Nanobody mutations against a YCII-related domain-containing protein

The nanobody covered a mixed surface of helix, strand and loop on its target, a YCII-related domain-containing protein from the Terrabacteria group. Charged side chains lay there alongside small nonpolar patches. All structures here were modelled, and every effect on binding is a prediction drawn from them, not a measurement.

Target sequence: MDLESFELVLLRRPADAPDYPDEELERIQSEHLAYHDRLRKSGEVATNGPVVGQPDPSLRGLTFYRTGSVERSRQLAEADPAVLAGRLAVDIMTWYCPPGTMSLPGTAVTLP

Starting nanobody: EVQLVESGGGLVQAGGSLRLSCVASGINLSGNIVAWYRQPPGNERDWVATIFRGLTFYADSVKGRFTVSRDNAKNTLYLQMNSLEPEDTATYYCWDNWKDIWGQGTLVTVSS

Folding the sequences together gives this model.
């Protein structure tokens, strides 16, 4: 069976996330969105977006990386302005799907 | 000070209806992801419904019976609960994604 893999980041609100004045929260959010826009344009992020309906509301969004390296994708995810400000935290894992599922290809995987 | 205050809970017989309100102060709910969660006695918190702009989303257990809405002029989130069942007994909380703020909760008890 042939698959593709992506580095899946779950963006979570940590329990100890600092609260900032609204103006600073708006700035952090704007920089966070711009950061993801750059990563989509560079092709390092295949897609990203917020979630609704999750049982745990601390989960805020998903980002699908296609760097081919969990370590590289972690470095990129941890450079997110919202993560640097402590407003979001990163959980990273590998996500597998059939080839051609995403508009940009992941890493090819051949199952034994 | 950012505050969410729920009201409208109470004791109701199965098959009855209640309307919950969540009034926000210190934050504008317009444009935010805003949700209702509930915590049954002795159980974990469950997602109930979300509104994001004009889009509404519901847990399968309440779909067709509950309606979430928002009045932006009154900065108020509503949950209309119809055809209530004993399994709907819980403390209902509203939640705002932007500030990660919860209300204090309002108790709904549905008797058989």
């Amino acid at each position: 069976m042939d698959l593709e893999s992506f580095e899946l980041v779950l963006l979570r609100r940590p329990a100890d996330a600092p609260d900032y004045p609204d103006e600073e929260l708006e700035r952090i959010q704007s920089e966070h969105l711009a950061y993801h826009d750059r990563l989509r344009k560079s092709g390092e992020v295949a897609t990203n977006g917020p979630v609704v309906g999750q049982p745990d509301p601390s989960l805020r969004g998903l980002t699908f990386y296609r760097t081919g390296s969990v370590e590289r994708s972690r470095q990129l995810a941890e450079a997110d302005p919202a993560v640097l400000a402590g407003r979001l935290a990163v959980d990273i894992m590998t996500w597998y799907c059939p080839p051609g599922t995403m508009s940009l290809p992941g890493t090819a995987v051949t199952l034994p | 000070e950012v505050q969410l205050v729920e009201s409208g809970g109470g004791l109701v017989q199965a098959g009855g209806s209640l309307r919950l309100s969540c009034v926000a102060s210190g934050i504008n709910l317009s444009g935010n992801i805003v949700a209702w969660y509930r915590q049954p006695p002795g159980n974990e918190r469950d997602w109930v419904a979300t509104i994001f702009r004009g889009l509404t989303f519901y847990a399968d257990s309440v779909k067709g019976r509950f309606t979430v809405s928002r009045d932006n002029a009154k900065n108020t989130l509503y949950l209309q609960m119809n055809s209530l069942e004993p399994e709907d007994t819980a403390t209902y909380y509203c939640w705002d994604n932007w500030k990660d703020i919860w209300g204090q909760g309002t108790l709904v008890t549905v008797s058989s």

Each mutant was made from the baseline, meaning the best design up to that point, and was compared with it.

I'd call N97E with D100G, both in CDR3, neutral for predicted binding. Binder N97 had rested against target R60 and hydrogen-bonded to it through the backbone, while D100 formed a salt bridge to the same arginine. Glycine gave up that bridge, but the new E97 paired with target R13 and R60. Moving the negative charge along the loop may have roughly balanced the loss. The starting design remained the baseline.

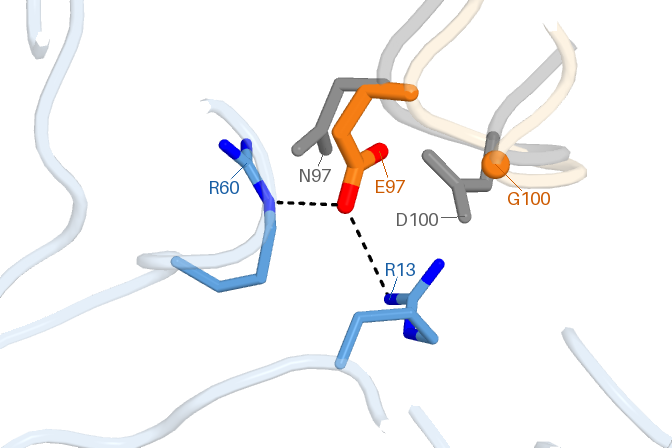
N97E and D100G beside target R13 and R60, with old side chains in gray, new ones in orange and target residues in blue. Here and below, any dashes link polar atoms that lie close in one sampled model; the text counts only contacts that most of the models share.

Against the baseline, the N97W and W98D mutant lost on predicted affinity. Binder W98 had lain against L25, E26 and Q29 on a target helix, and N97 against target R60. The mutant could not be placed reliably, so its contacts were unknown. Plausibly, aspartate covered the helix poorly and was repelled by target E26, or tryptophan was too large for position 97.

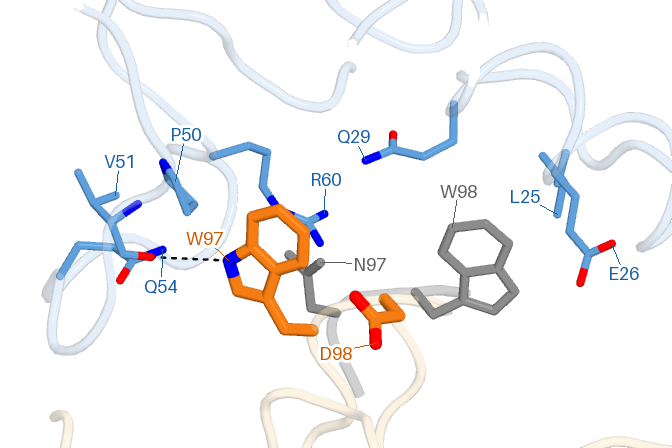
N97W and W98D with target L25, E26, Q29 and R60.

Modelling of N97Q alone placed its binding above the baseline. Glutamine kept the contacts with target R60 and added hydrogen bonds to target Q54 and the backbone of V51, probably because its extra methylene let the amide reach them. Nearby, binder W98 exchanged its packing on target L25 and E26 for contact with I28 and a hydrogen bond to the L25 backbone. Binder K99 traded a salt bridge with target D19 for one with E26. N97Q was carried forward.

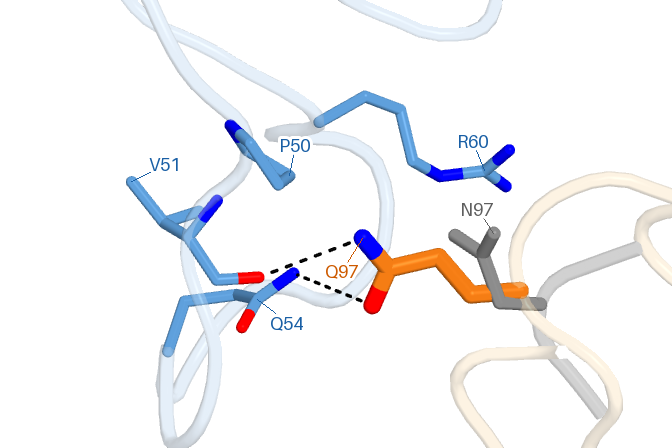
N97Q with target P50, V51, Q54 and R60.

I'd call N28S, in CDR1, neutral for modelled binding. Neither asparagine nor serine made lasting contact with the target, so this exchange of small polar residues presumably had little to act on. It was not kept.

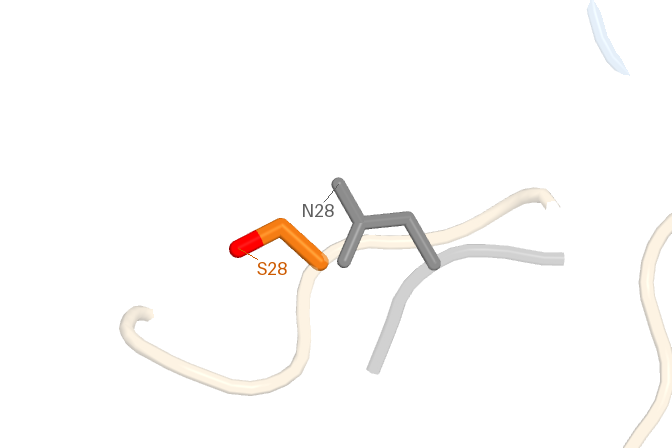
N28S, with no target residue near enough to be drawn.

Compared with the baseline, the Q97I and D100W mutant lost heavily on predicted affinity. Isoleucine removed the amide that had reached target V51 and Q54. Tryptophan removed the carboxylate of binder D100, which in this baseline paired with target R13 and R60. No dependable complex emerged. Hydrophobic side chains seemed a poor match for this polar patch, although the blame could not be divided between them.

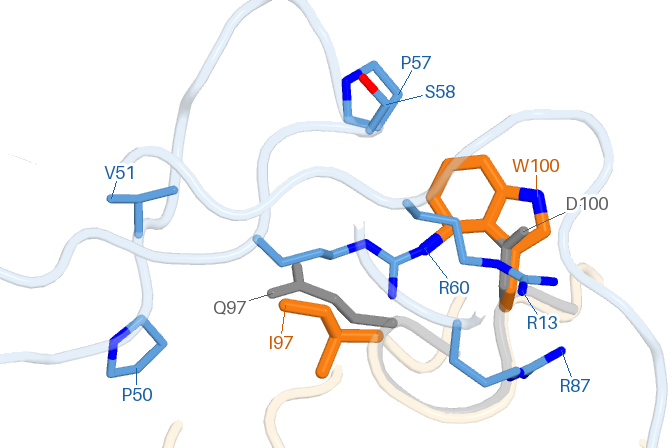
Q97I and D100W with target R13, V51, P57 and R60.

Computed binding for F57Y with Q97E fell below the baseline. In CDR2, tyrosine lay against target V52 as phenylalanine had. Binder E97 gained a salt bridge to target R60 but lost the hydrogen bonds to V51 and Q54. The nanobody shifted, taking its I33 off target P50 and its W98 off target I28. Glutamate has nearly the shape of glutamine, but its charged side chain cannot donate a hydrogen bond. That offered a likely explanation, though F57Y may have contributed.

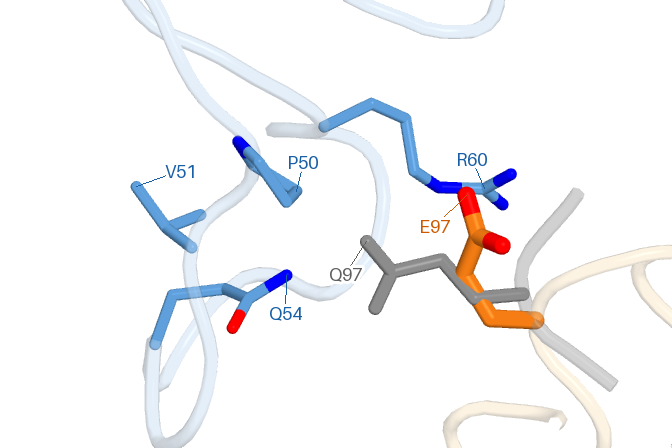
Q97E with target P50, V51, Q54 and R60.

I'd call Q97L with D100E a heavy loser for predicted binding. Glutamate preserved the charge that had faced target R13 and R60, on a longer side chain, while leucine had no way to replace glutamine's bonds to target V51 and Q54. The mutant's position on the target was uncertain. It resembled the earlier isoleucine mutant, but in both cases binder position 100 had changed too, so neither isolated the cost of a nonpolar residue at 97.

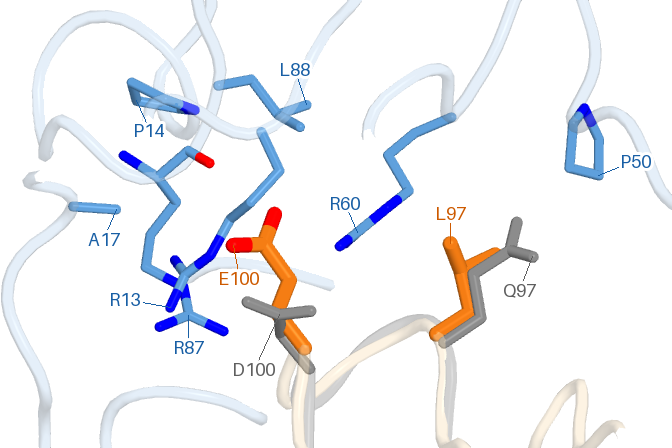
Q97L and D100E laid onto the earlier design's pose, with target R13, P50, R60 and R87.

Against the baseline, the Q97D mutant lost on computed affinity. Like glutamate, aspartate kept the backbone hydrogen bond to target R60 and added a salt bridge, while giving up target V51 and Q54. Again the nanobody shifted, with its I33 leaving target P50 and its W98 leaving target I28. As a single mutation, this was cleaner evidence that the amide's hydrogen bonds were probably worth more than another charge beside the arginine.

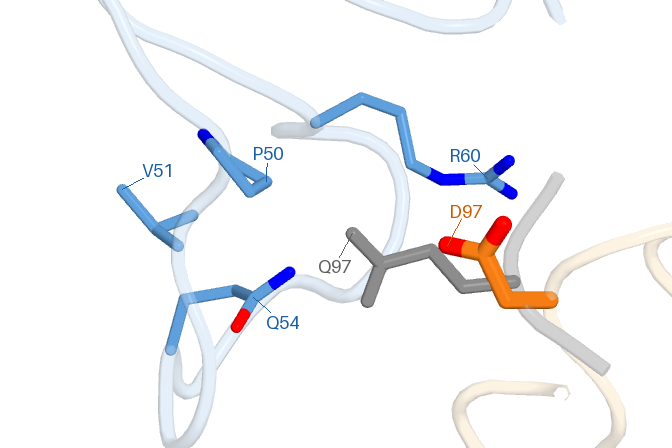
Q97D with target P50, V51, Q54 and R60.

The prediction for D100Y placed its binding below the baseline. Tyrosine lay against target R13, P57 and S58 and hydrogen-bonded to the S58 backbone, but the salt bridges to R13 and R60 were gone. Binder W95 also came off target R60, and binder Q97 lost its bond to target V51. The ring's new contacts apparently did not repay the lost charge pairing and the disturbance to its neighbours.

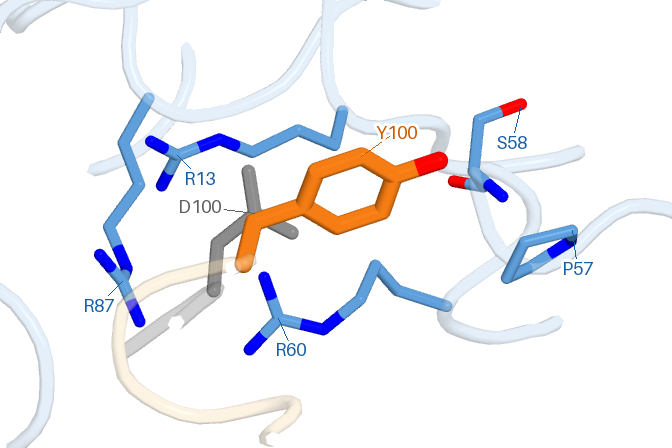
D100Y with target R13, P57, S58 and R60.

I'd call I33L, in CDR1, a loser for modelled binding. Leucine touched target P50 and V52 just as isoleucine had, and binder F52 gained contact with P50. The losses were in CDR3, where Q97 no longer bonded to target V51 or Q54 and the K99 backbone let go of target R87. Moving a side-chain branch by one carbon may have been enough to change how the adjacent loop sat.

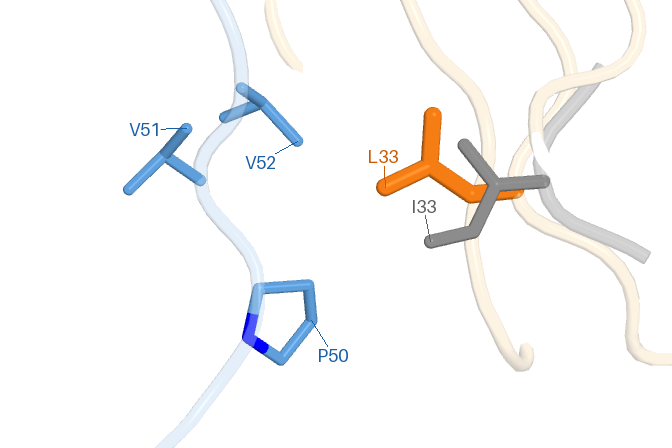
I33L with target P50, V51 and V52.

Set against the baseline, the T50S and F52L mutant won on predicted affinity. Both positions lay in CDR2. Serine kept threonine's contact with target V52, and leucine grazed target P50 and V52, where phenylalanine had made no consistent contact. Binder I27 gained contact with target D22. However, binder Q97 lost its bond to target Q54, and W98 lost its hold on target I28 and the L25 backbone. The contacts did not clearly explain the gain, and neither mutation was tested alone. Both were carried forward.

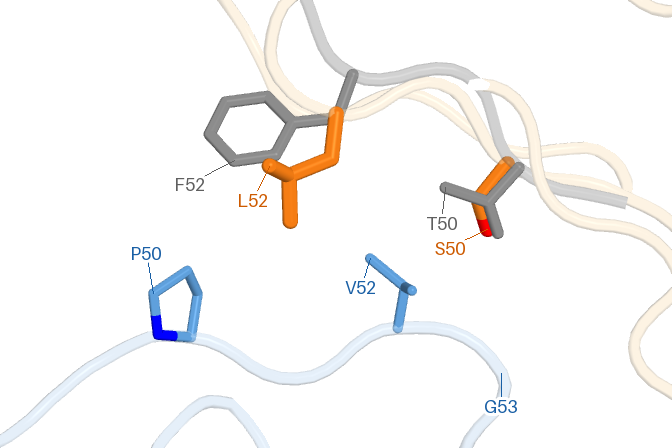
T50S and F52L with target P50, V52 and G53.

Modelling put I27L with F57I level with the baseline for binding. The contact of binder position 27 with target D22 became marginal, as did that of position 57 with target V52. Meanwhile binder W98 recovered target I28 and its bond to the L25 backbone. These small changes may have cancelled out, and neither mutation was kept.

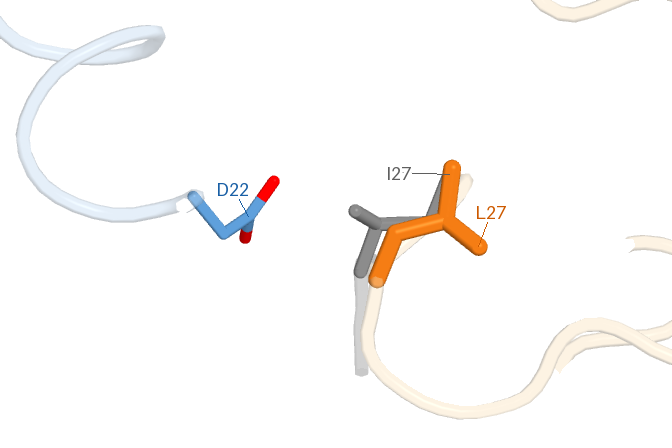
I27L beside target D22.

I'd call N28S, tried again on the newer baseline, neutral for predicted binding. Binder N28 now brushed target D22, and serine did the same. The side chain seemed too peripheral for the exchange to matter, and asparagine stayed.

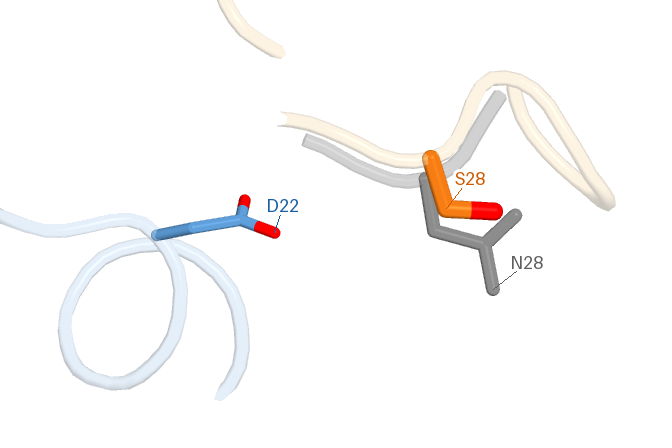
N28S beside target D22.

Against the baseline, the S50M and K99Y mutant lost by a wide margin on computed affinity. Binder K99 had formed salt bridges with target D22 and E26 and leaned on L25, while the small S50 sat against target V52. The mutant had no trustworthy placement. Tyrosine could not supply the positive charge that suited the acidic helix, and methionine may have crowded V52. Either or both could have caused the drop.

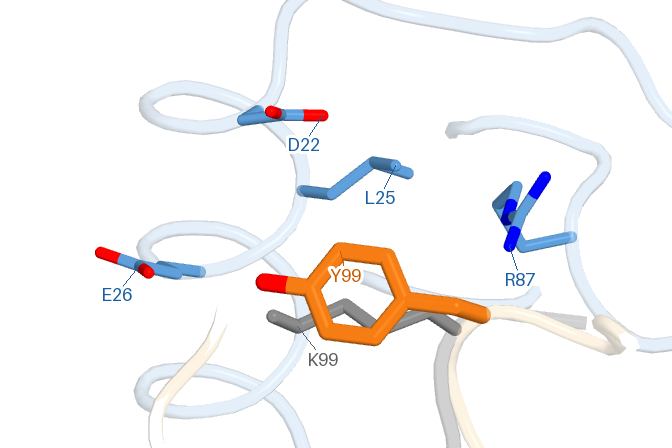
K99Y with target D22, L25, E26 and R87.

Predicted binding for I33D with S50I came out far below the baseline. Binder I33 had rested on target P50 and binder S50 on target V52, together covering a small nonpolar patch. New contacts could not be assigned with confidence. Burying aspartate against proline would cost it water without offering a charged partner, and isoleucine may have needed more room than position 50 allowed.

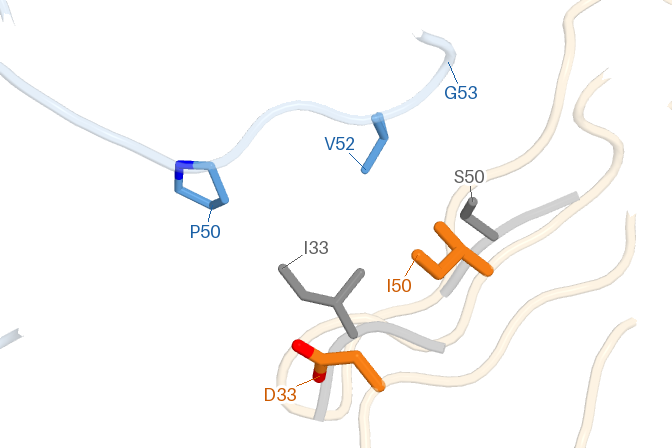
I33D and S50I with target P50, V52 and G53.

I'd call N32D with R53K a winner for predicted binding. Neither N32 in CDR1 nor R53 in CDR2 had touched the target consistently, and K53 did not either. The new D32 sat near target E26, a pairing of like charges that would normally be unfavorable. The gains appeared at binder W98, which packed against target L25 and I28 and hydrogen-bonded to the L25 backbone. An indirect effect on the loops was possible, but the mutated residues' own contacts did not explain the result. Both mutations entered the baseline.

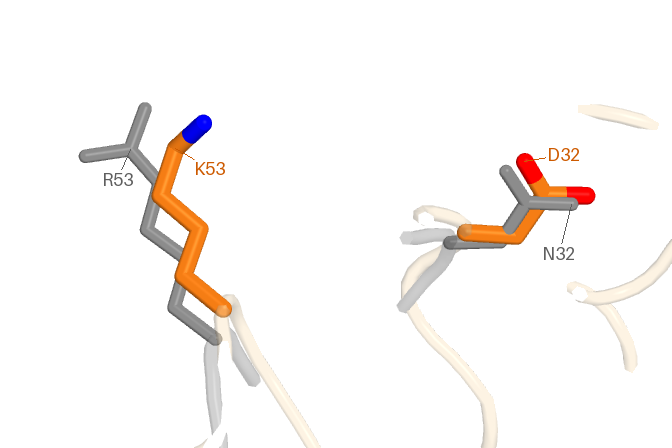
N32D and R53K, with no target residue near enough to be drawn.

Compared with that baseline, the S50R and F57L mutant lost heavily on modelled affinity. Binder S50 and F57 had both pressed against target V52, and the mutant settled into no reliable arrangement. Arginine brought bulk and charge to a nonpolar contact, while leucine offered less surface than the aromatic ring. Crowding at position 50 would also fit the methionine and isoleucine mutants, though each carried a second mutation.

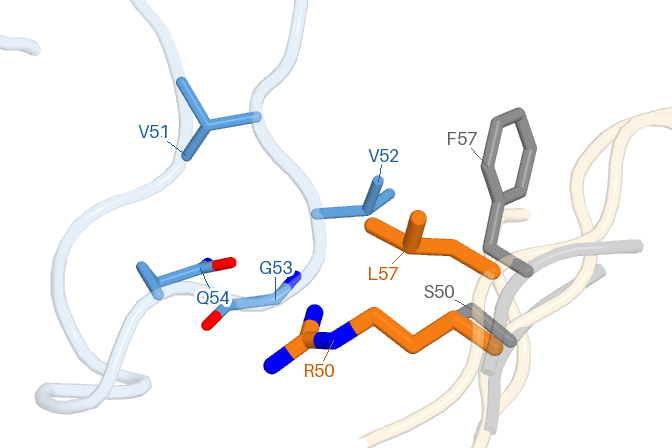
S50R and F57L with target V51, V52, G53 and Q54.

Computed binding placed I33S with S50G far below the baseline. Both shortened residues lost their steady contacts, position 33 with target P50 and position 50 with target V52. Binder L52 and W47 picked up contacts with those target residues, but binder W98 lost its packing on target L25, A82 and R87. Removing this much side chain probably left the patch poorly filled and loosened CDR3 as well.

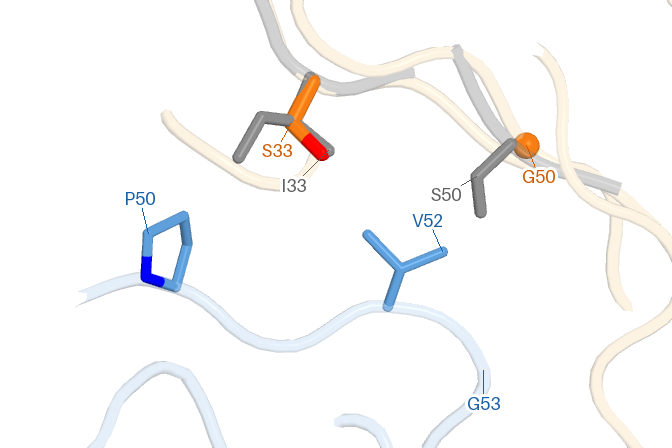
I33S and S50G with target P50, V52 and G53.

I'd call W98E with K99R a heavy loser for predicted binding. Binder W98 had nestled among target L25, I28, Q29, A82, R87 and L88, whereas glutamate only skimmed Q29. Arginine kept the salt bridge to target E26 but lost lysine's contacts with D22, L25 and R87. Binder I27 and N28 also came away from target D22. Loss of the large indole ring seemed the likeliest cause, although K99R was never tested separately.

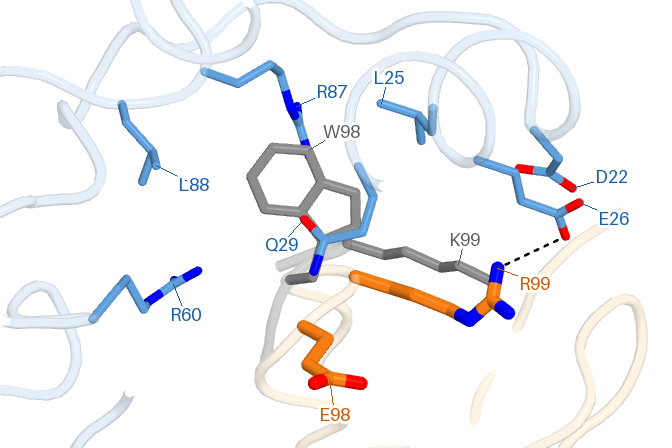
W98E and K99R with target D22, L25, E26, Q29, R87 and L88.

The best design overall carried N32D, T50S, F52L, R53K and N97Q. It was predicted to bind far better than the starting nanobody, and its interface was modelled with confidence.

Final nanobody: EVQLVESGGGLVQAGGSLRLSCVASGINLSGDIVAWYRQPPGNERDWVASILKGLTFYADSVKGRFTVSRDNAKNTLYLQMNSLEPEDTATYYCWDQWKDIWGQGTLVTVSS

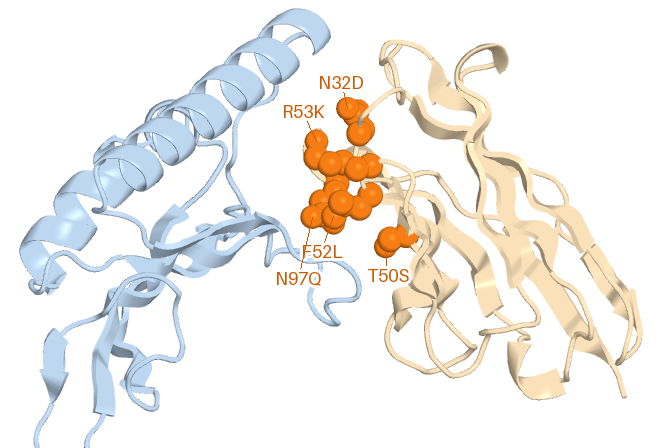
The whole final complex, with the target in pale blue, the binder in pale orange and the side chains that differ from the start as orange spheres.

Taken together, the predictions favored an interface carried by CDR3. Glutamine was the best residue tried at binder position 97, where its neutral amide reached target V51 and Q54. The favored designs kept tryptophan at 98 to fill the space between the target's L25 helix and R87 and L88, and lysine at 99 to pair with target D22 and E26. They also kept an acid facing target R13 and R60. Aspartate at 100 supplied it, although glutamate at 97 appeared able to stand in on the starting design.

Around target P50 and V52, the predictions favored a close fit, with isoleucine at binder position 33 and serine at 50 together with leucine at 52. Binder positions 27, 28 and 57 tolerated modest changes. Framework residues Y37, W47 and W102, along with W95 in CDR3, lined the target loop from G53 to P57 but were never varied. The single mutations that lowered predicted binding were aspartate at 97, tyrosine at 100 and even leucine at 33. On the weaker evidence of paired mutations, the predictions also argued against hydrophobic residues at 97, acids at 98, tyrosine at 99, small polar residues at 33, and either glycine or a bulky side chain at 50.